The target is a haloacid dehalogenase superfamily protein of subfamily IA, variant 3 (third motif DD or ED).

Target sequence: MQFSGVLFDMDGVLVDTDQAVADLWNGLASEYGLTISDGEFAAHVYGCVPEHTVETVFAPLAPPDRAKVLTRVRESEPDLAFTPVPHASALVHDLAGAGVPLALVTGASAARADRALRTLGLTGRFGTTVTWGESARGKPAPDCYLLAARRLGIPPAECLVFEDTSGGVRAATAAGATCVAVSRLDPAPLRAGGARHVVPGFEAVSFRRHAAGAVLNVADQEDMQFGSTAGHHPVTPTTATHTEGGSPCR

Starting minibinder sequence: MPMTAKELREELRRIQERLAEVLAAGPSEASDREFDALIEEYKRLLGELERMIINGEGDDAWELFIALQ

The predicted pose of the binder on its target:
Amino acid sequence: MQFSGVLFDMDGVLVDTDQAVADLWNGLASEYGLTISDGEFAAHVYGCVPEHTVETVFAPLAPPDRAKVLTRVRESEPDLAFTPVPHASALVHDLAGAGVPLALVTGASAARADRALRTLGLTGRFGTTVTWGESARGKPAPDCYLLAARRLGIPPAECLVFEDTSGGVRAATAAGATCVAVSRLDPAPLRAGGARHVVPGFEAVSFRRHAAGAVLNVADQEDMQFGSTAGHHPVTPTTATHTEGGSPCR
Amino acid sequence: MPMTAKELREELRRIQERLAEVLAAGPSEASDREFDALIEEYKRLLGELERMIINGEGDDAWELFIALQ
């Protein structure tokens, strides 16, 4: 298959935020006298947008208190701790070094996205970032991926997306992009959402230089080819207007 | 006169639909300007709906907010 650019999700793809997400939600639940079961974490917290978590786990609260929980989450989100996902930053460096246009596409705040990229040593590797508040509808709506492709000057059908959640896979495929899901969890929802491949980690994705471009091999099954001629514009600066309302879920 | 939660939800949905149309049509200087203006208006109206929920205003305001997500 032939591609012109790569769009990366952040949480679950470049960084692991699961512990910080668990700590945040447990703290908020405790303030309201609620306890989140392991089953509720699996079903309603991990891989979920905060609005879903508040609507489900915090359903016992009256609507004003649900809205306050959501506000508290958005205020805390820029400071969430994270650890690197193995091999992900190396792949970004390889692709950027080969001149492949890259975008970061995340429900996170601009502030957290900027901090994550600095921490990972990825500053300047993405031609654009799409963060919380830059599109009206969140994943699984395609808006964020359409906007990223638009900013790169690349047709969505020529974009490869790395995602880890069913909502993200559905967003990518609804945009017309090809999606590789990276998850150690049940692959069935990811395939049902339209993931072309589901792999347990980036160890299943290999990079090589080829002629004037690059090739990614996914799961020893498929080569994804990149040329050096993508229509690419200068990096659009991330502004302070994107620092609020990031998603800690995922 | 302030908008009701219902009126806010209808306008927010209209903006969502228009944003989707702009993204589907491809980029131009004019469509980029329209997109940016719509996003700013969307954020403003969404903030009004959220403020109403926090203040306990508007019947069904939370349900209307969740339906946008």
């Amino acid at each position: 298959m032939q591609f012109s650019g790569v769009l990366f999700d952040m949480d679950g793809v470049l960084v692991d935020t699961d512990q910080a997400v668990a700590d945040l939600w447990n703290g908020l639940a405790s303030e309201y006298g609620l306890t989140i079961s392991d089953g509720e974490f699996a079903a309603h917290v991990y891989g979920c947008v905060p609005e879903h978590t508040v609507e489900t786990v915090f359903a016992p609260l009256a609507p004003p208190d649900r809205a306050k929980v959501l506000t508290r989450v958005r205020e805390s989100e820029p400071d969430l701790a994270f650890t690197p996902v193995p091999h992900a930053s190396a792949l970004v460096h390889d692709l950027a070094g080969a001149g492949v246009p890259l975008a970061l596409v995340t429900g996170a705040s601009a502030a957290r996205a900027d901090r994550a990229l600095r921490t990972l040593g990825l500053t300047g590797r993405f031609g654009t970032t799409v963060t919380w508040g830059e599109s009206a509808r969140g994943k699984p709506a395609p808006d964020c991926y359409l906007l990223a492709a638009r900013r790169l000057g690349i047709p969505p059908a020529e974009c490869l997306v790395f995602e880890d959640t069913s909502g993200g896979v559905r967003a990518a495929t609804a945009a017309g992009a090809t999606c590789v899901a990276v998850s150690r969890l049940d692959p069935a929802p990811l395939r049902a959402g339209g993931a072309r491949h589901v792999v347990p980690g980036f160890e299943a994705v290999s990079f090589r230089r080829h002629a004037a471009g690059a090739v990614l091999n996914v799961a020893d099954q498929e080569d994804m080819q990149f040329g050096s001629t993508a229509g690419h514009h200068p990096v659009t600066p991330t502004t302070a207007t994107h620092t609020e309302g990031g998603s800690p879920c995922r | 006169m302030p908008m009701t939660a219902k009126e806010l939800r209808e306008e927010l949905r209209r903006i969502q639909e228009r944003l989707a149309e702009v993204l589907a049509a491809g980029p131009s200087e004019a469509s980029d300007r329209e997109f940016d203006a719509l996003i700013e208006e969307y954020k403003r109206l969404l903030g009004e709906l959220e403020r109403m929920i926090i203040n306990g205003e508007g019947d069904d305001a939370w349900e209307l907010f969740i339906a946008l997500q």

All structures and outcomes described here are computed predictions that have not been checked by experiment.

The first design carries I54L, in the binder's second helix, where the isoleucine rests against target A67. It scores below the starting sequence, which remains the working design. The leucine still touches A67 and also reaches target K68, so the contacts alone do not explain the loss.

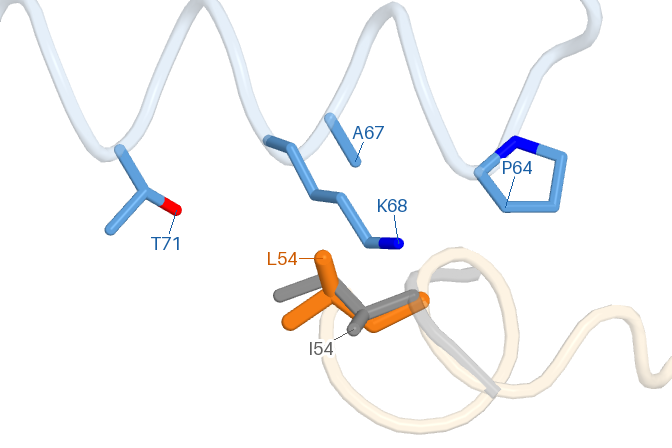
Binder mutation I54L beside target P64, A67, K68 and T71, with the old side chain in gray, the new one in orange and target residues in blue. Each close-up shows one of several predicted models, with close polar atoms joined by dashes; the text counts only contacts that most of the models share.

The next design combines L23K and P27D. Binder L23, in the first helix, sits against target D143, L146 and L147, while P27, in the following loop, leans on target R150. The pair comes out far behind in the prediction and is dropped. The binder adopts a different pose, in which K23 only grazes target T123 and D27 has no consistent partner. Burying a lysine against two leucines is probably costly, but either mutation could be responsible.

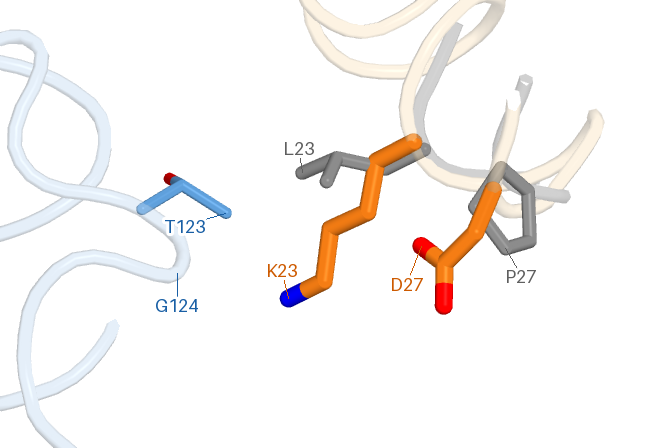
L23K and P27D with target T123 and G124, the old binder superimposed on the new pose.

P27D is then made alone, replacing the proline that lies against target R150. The result is a large predicted loss, so the proline stays. The model can no longer place the binder reliably. Although an aspartate might seem a natural partner for arginine, this loop may need a small nonpolar residue, and the acid could repel binder D32, which already pairs with R150.

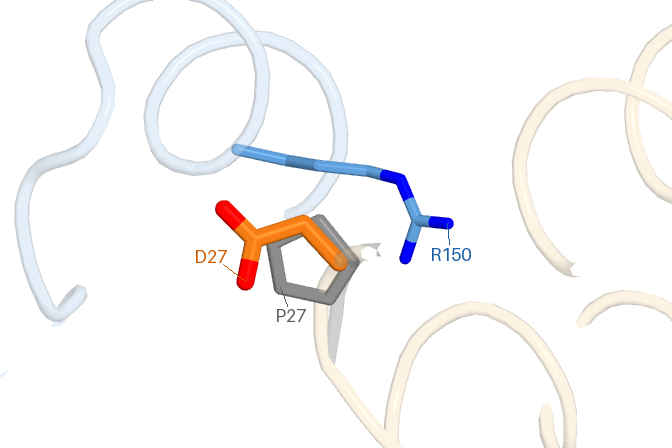
P27D near target R150, with the variant superimposed on the earlier design's pose.

Q16D and I66Y alter two helices at once. In the first, binder Q16 touches target R137, and in the third, I66 touches target E55. The modelled interaction gets much weaker, and neither mutation is kept. No dependable binding geometry emerges. The shorter aspartate may fall short of R137, or the tyrosine ring may crowd its neighbours, but the two effects cannot be separated.

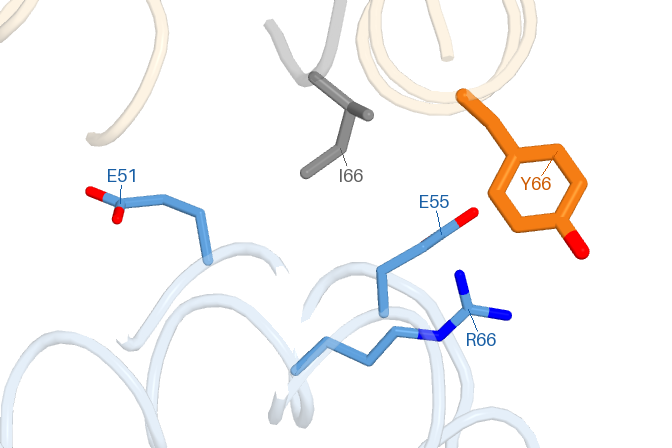
I66Y with target E51, E55 and R66, overlaid on the earlier design's pose.

In the second helix, E50I replaces a glutamate that forms a salt bridge with target R74. This mutation is predicted to be advantageous and enters the working design. The salt bridge is gone, and I50 makes only glancing contact with target L70 and T71. An exposed ion pair often contributes little because both charges must shed water, so a nonpolar residue may be a better fit beside the hydrophobic patch around L70.

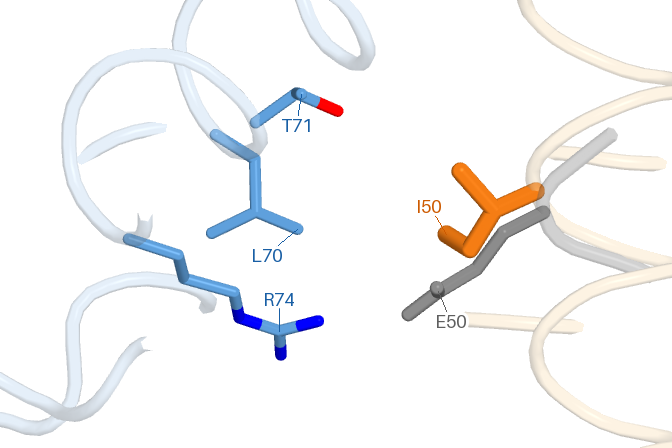
E50I with target L70, T71 and R74.

On this background, Y42F and F65W exchange aromatic side chains. Binder Y42, in the second helix, lies on target A136, and F65, in the third, meets target E51 and L70. The design scores far below the working design and is set aside. Its position on the target becomes uncertain. The tyrosine hydroxyl may matter, or tryptophan may be too large for the space that phenylalanine fills.

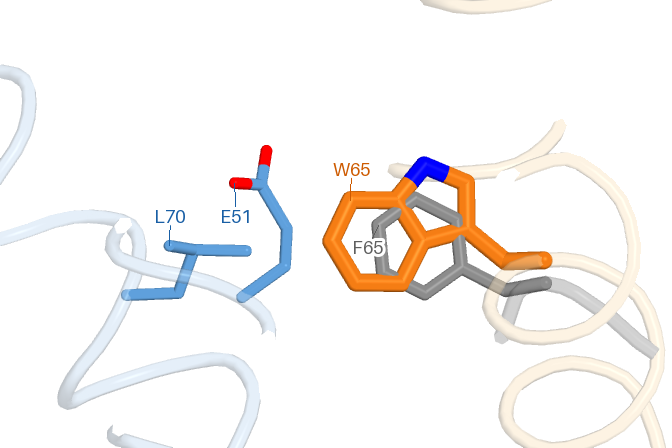
F65W with target E51 and L70.

I39L and I54E both fall in the second helix. In the working design, I39 contacts target E134 and S135, and I54 contacts target A67 and K68. The pair is predicted to be tolerated, with no gain, and is not carried forward. L39 keeps the same partners, while E54 rests on A67 and forms a hydrogen bond to target T71. Glutamate seems long enough to offer some nonpolar surface while its tip finds a polar partner.

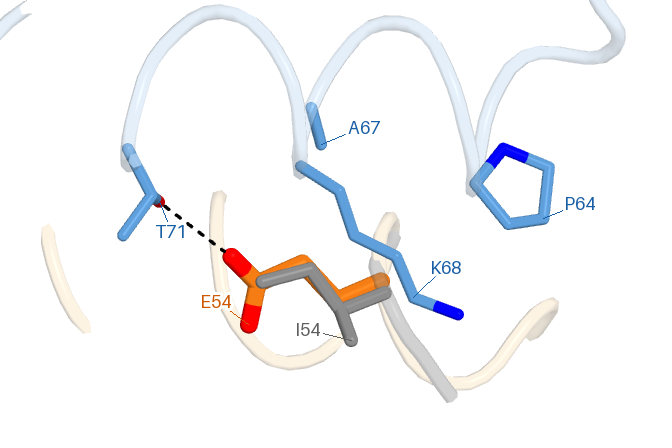
I54E with target P64, A67, K68 and T71.

The next mutations are V22I and I66M. Binder V22, in the first helix, makes a backbone hydrogen bond to target R150, and I66 lies against target E55. This design comes out ahead in the prediction, so both mutations join E50I in the working design. I22 preserves the backbone bond, and M66 reaches target E51 as well as E55. Binder W62 no longer packs against E55 but keeps its hydrogen bond to it. The longer reach of flexible methionine is a plausible cause of the gain, although I22 could equally contribute.

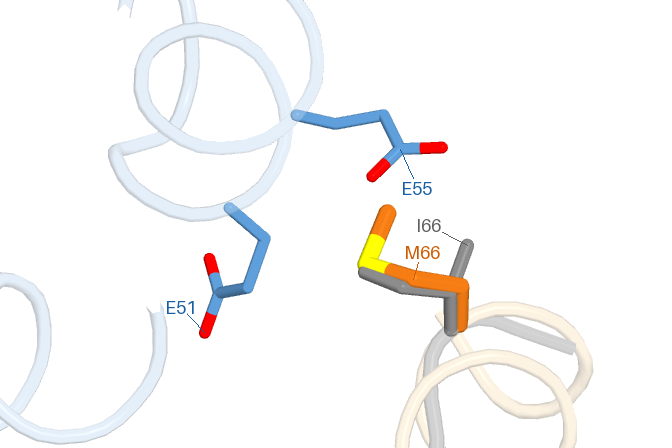
I66M with target E51 and E55.

P27A is now paired with I39L, changing the proline next to target R150 and the isoleucine next to target E134 and S135. The prediction is essentially unchanged, and the working design stands. Both new residues retain the old contacts. The proline ring therefore appears dispensable, which suggests that the trouble with P27D lies in the aspartate itself.

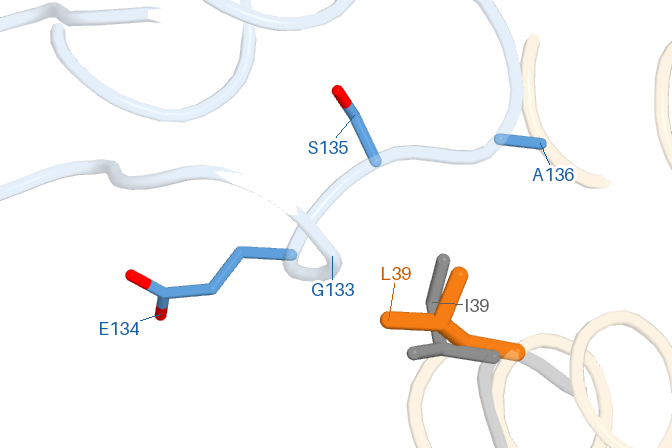
I39L with target G133, E134, S135 and A136.

I54D puts aspartate in place of the isoleucine that covers target A67 and K68. It is predicted to be severely damaging and is discarded. D54 merely brushes target T71, and other contacts disappear: the backbone hydrogen bond from binder A25 to target R150, and the packing of binder I39 and I53 against target E134 and P63, respectively. Since glutamate is tolerated here alongside I39L, charge alone is an unlikely cause. Aspartate is shorter and less favorable in a helix, and may both lose the packing and unsettle the binder's position.

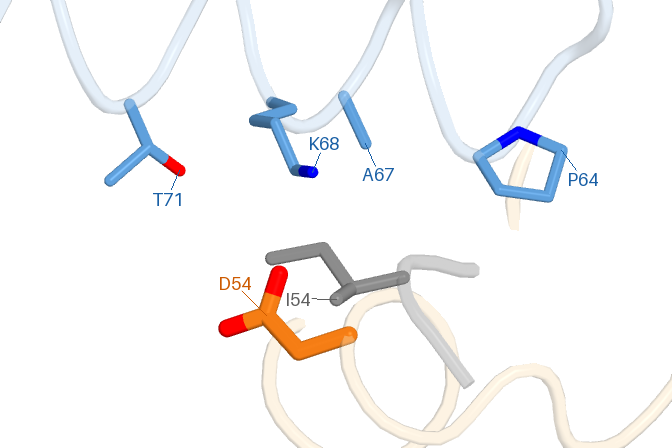
I54D with target P64, A67, K68 and T71.

F35Y adds a hydroxyl to a second-helix ring that rests on target L147. The design scores level with the working design, which keeps its phenylalanine. Y35 holds the L147 contact and forms a hydrogen bond to the backbone of target E134, while binder I39 gains contact with target A136. The new bond may only repay the cost of taking its polar groups out of water.

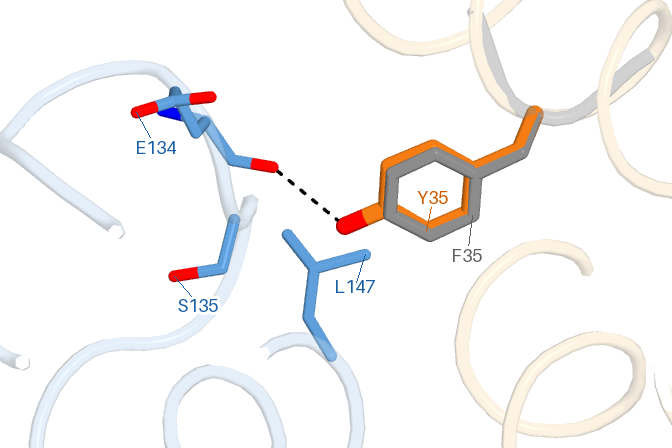
F35Y with target E134, S135 and L147.

L23H and F65H introduce two histidines. Binder L23 nestles among target D143, L146 and L147, and F65 lies against target E51 and L70. A heavy predicted loss follows, and both original residues stay. The model finds no trustworthy arrangement of the complex. Histidine is probably too polar for one or both of these leucine-bearing surfaces.

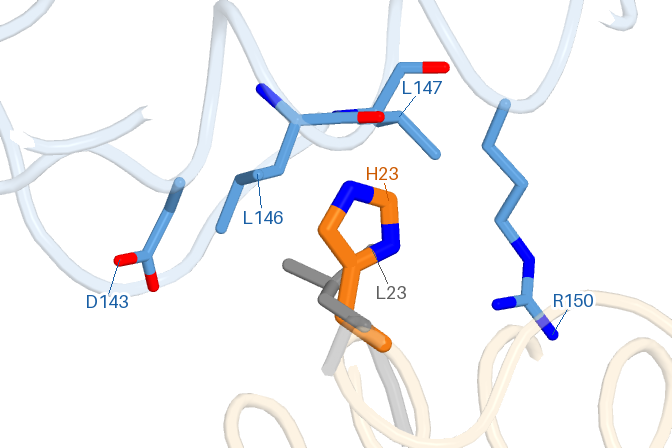
L23H with target D143, L146, L147 and R150, overlaid on the earlier design's pose.

A24R changes a first-helix alanine that has no regular contact with the target. The modelled interaction stays about as strong, and the mutation is not adopted. The arginine finds no lasting partner either, presumably because it points mostly into solvent.

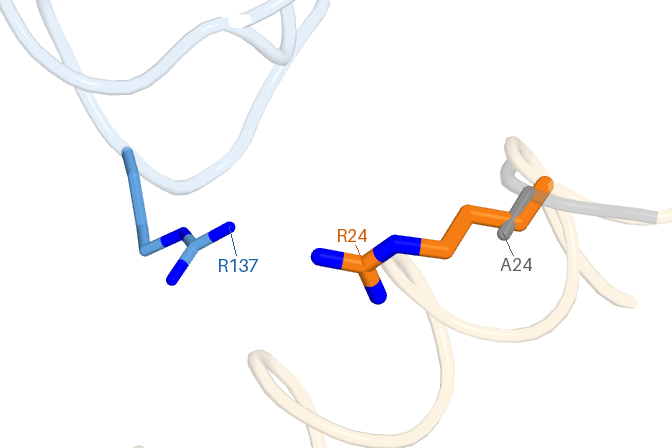
A24R with target R137.

R14E reverses the charge of another first-helix residue that lacks a stable target contact. The prediction shows neither gain nor loss, so R14 remains. The glutamate also stays clear of the target, and is likely too distant for its charge to matter.

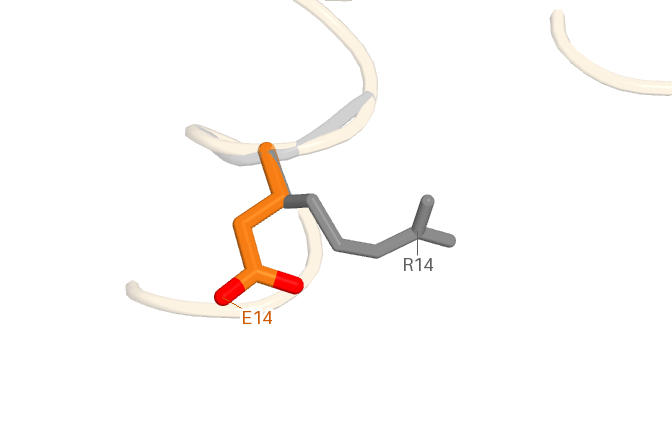
R14E on the binder, with no target residue near enough to draw.

F35Y returns together with I54K, at the positions facing target L147 and target A67 and K68, respectively. The combination comes out even with the working design and is not retained. Y35 again bonds to the backbone of target E134, and binder I39 again reaches target A136. K54 preserves the isoleucine's contacts and adds a hydrogen bond to target T71. Its long hydrocarbon stem probably substitutes for isoleucine, while the added polar bonds seem to bring little net benefit.

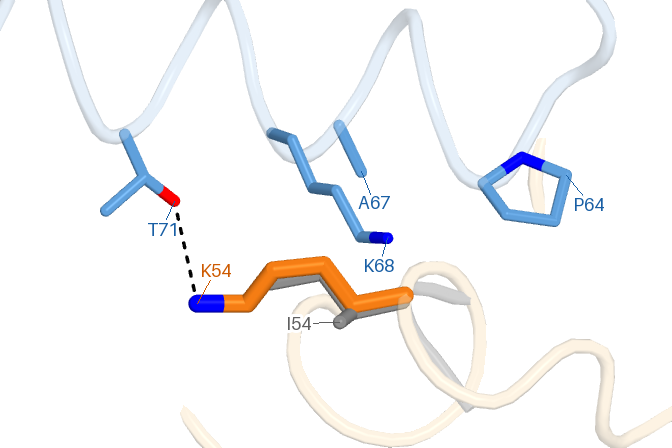
I54K with target P64, A67, K68 and T71.

Another design joins A24R to I54K, replacing an alanine with no fixed partner and the isoleucine on target A67 and K68. These mutations are predicted to be tolerated but no better, leaving the working design as it is. This time R24 touches target L146, and K54 repeats its packing and its hydrogen bond to target T71. Such contacts may gain little because they restrain long, mobile side chains.

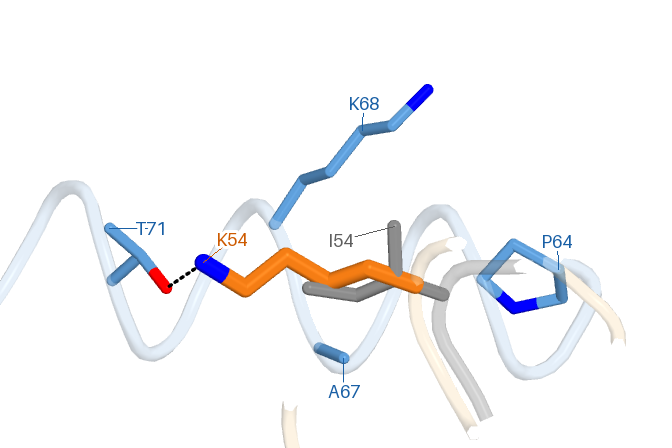
I54K shown among target P64, A67, K68 and T71.

Y42E and F65V remove the binder rings that lie against target A136 and against target E51 and L70. The design falls far behind in the prediction and is rejected. The binder has no well-defined placement. Lost aromatic packing is a reasonable explanation, but the earlier Y42F and F65W pair keeps both positions aromatic and also fares badly, so the exact side chain probably matters at one site or both.

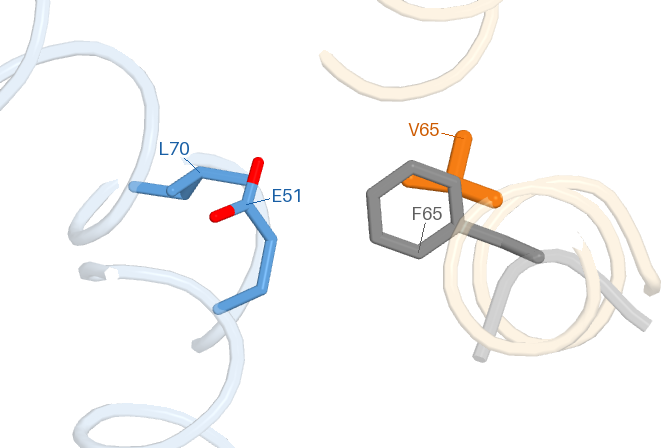
F65V with target E51 and L70.

The best design overall carries V22I, E50I and I66M. It scores far above the starting sequence, and its interface is predicted with confidence.

Final sequence: MPMTAKELREELRRIQERLAEILAAGPSEASDREFDALIEEYKRLLGELIRMIINGEGDDAWELFMALQ

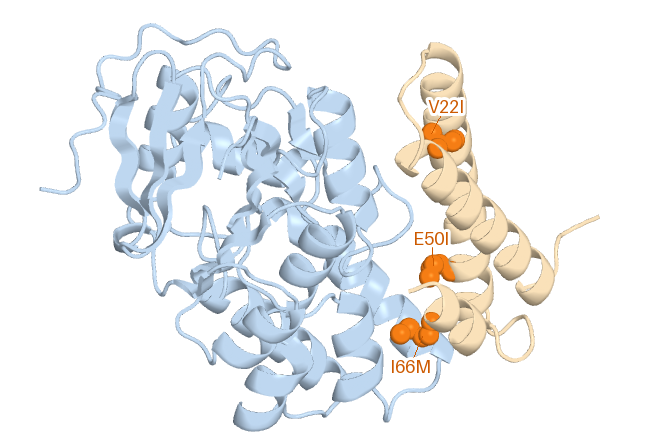
The final complex, with the target in pale blue, the binder in pale orange and the side chains of V22I, E50I and I66M as orange spheres.

The predictions favor a binder that spans three areas of this target. Around target L146, L147 and R150, they favor leucine at binder position 23, phenylalanine or tyrosine at 35, and proline or alanine at 27. Target R150 is held by a salt bridge from binder D32 and by hydrogen bonds with S31 and the backbone at I22 and A25. Along the target loop from G133 to R137, binder Q16, I39, Y42 and K43 supply the packing, and leucine also serves at 39.

On the target helices spanning E51 to T71, the preferred binder surface is largely hydrophobic: I53, W62, F65 and M66, with isoleucine in place of the salt-bridging glutamate at 50. Binder W62 lies among target V54, P63, R66, A67 and L70 and forms a hydrogen bond to E55. Binder position 54 accepts isoleucine or a long charged residue that still reaches target A67, whereas leucine does worse.

The predictions argue most clearly against aspartate at binder positions 27 and 54. They also counsel caution with polar residues at 23, replacements for Y42 or F65, and Q16D with I66Y, although that evidence, like the support for I22 and M66, comes only from paired mutations. Extra hydrogen bonds from positions 35 and 54, and new charges at 14 and 24, bring no predicted gain.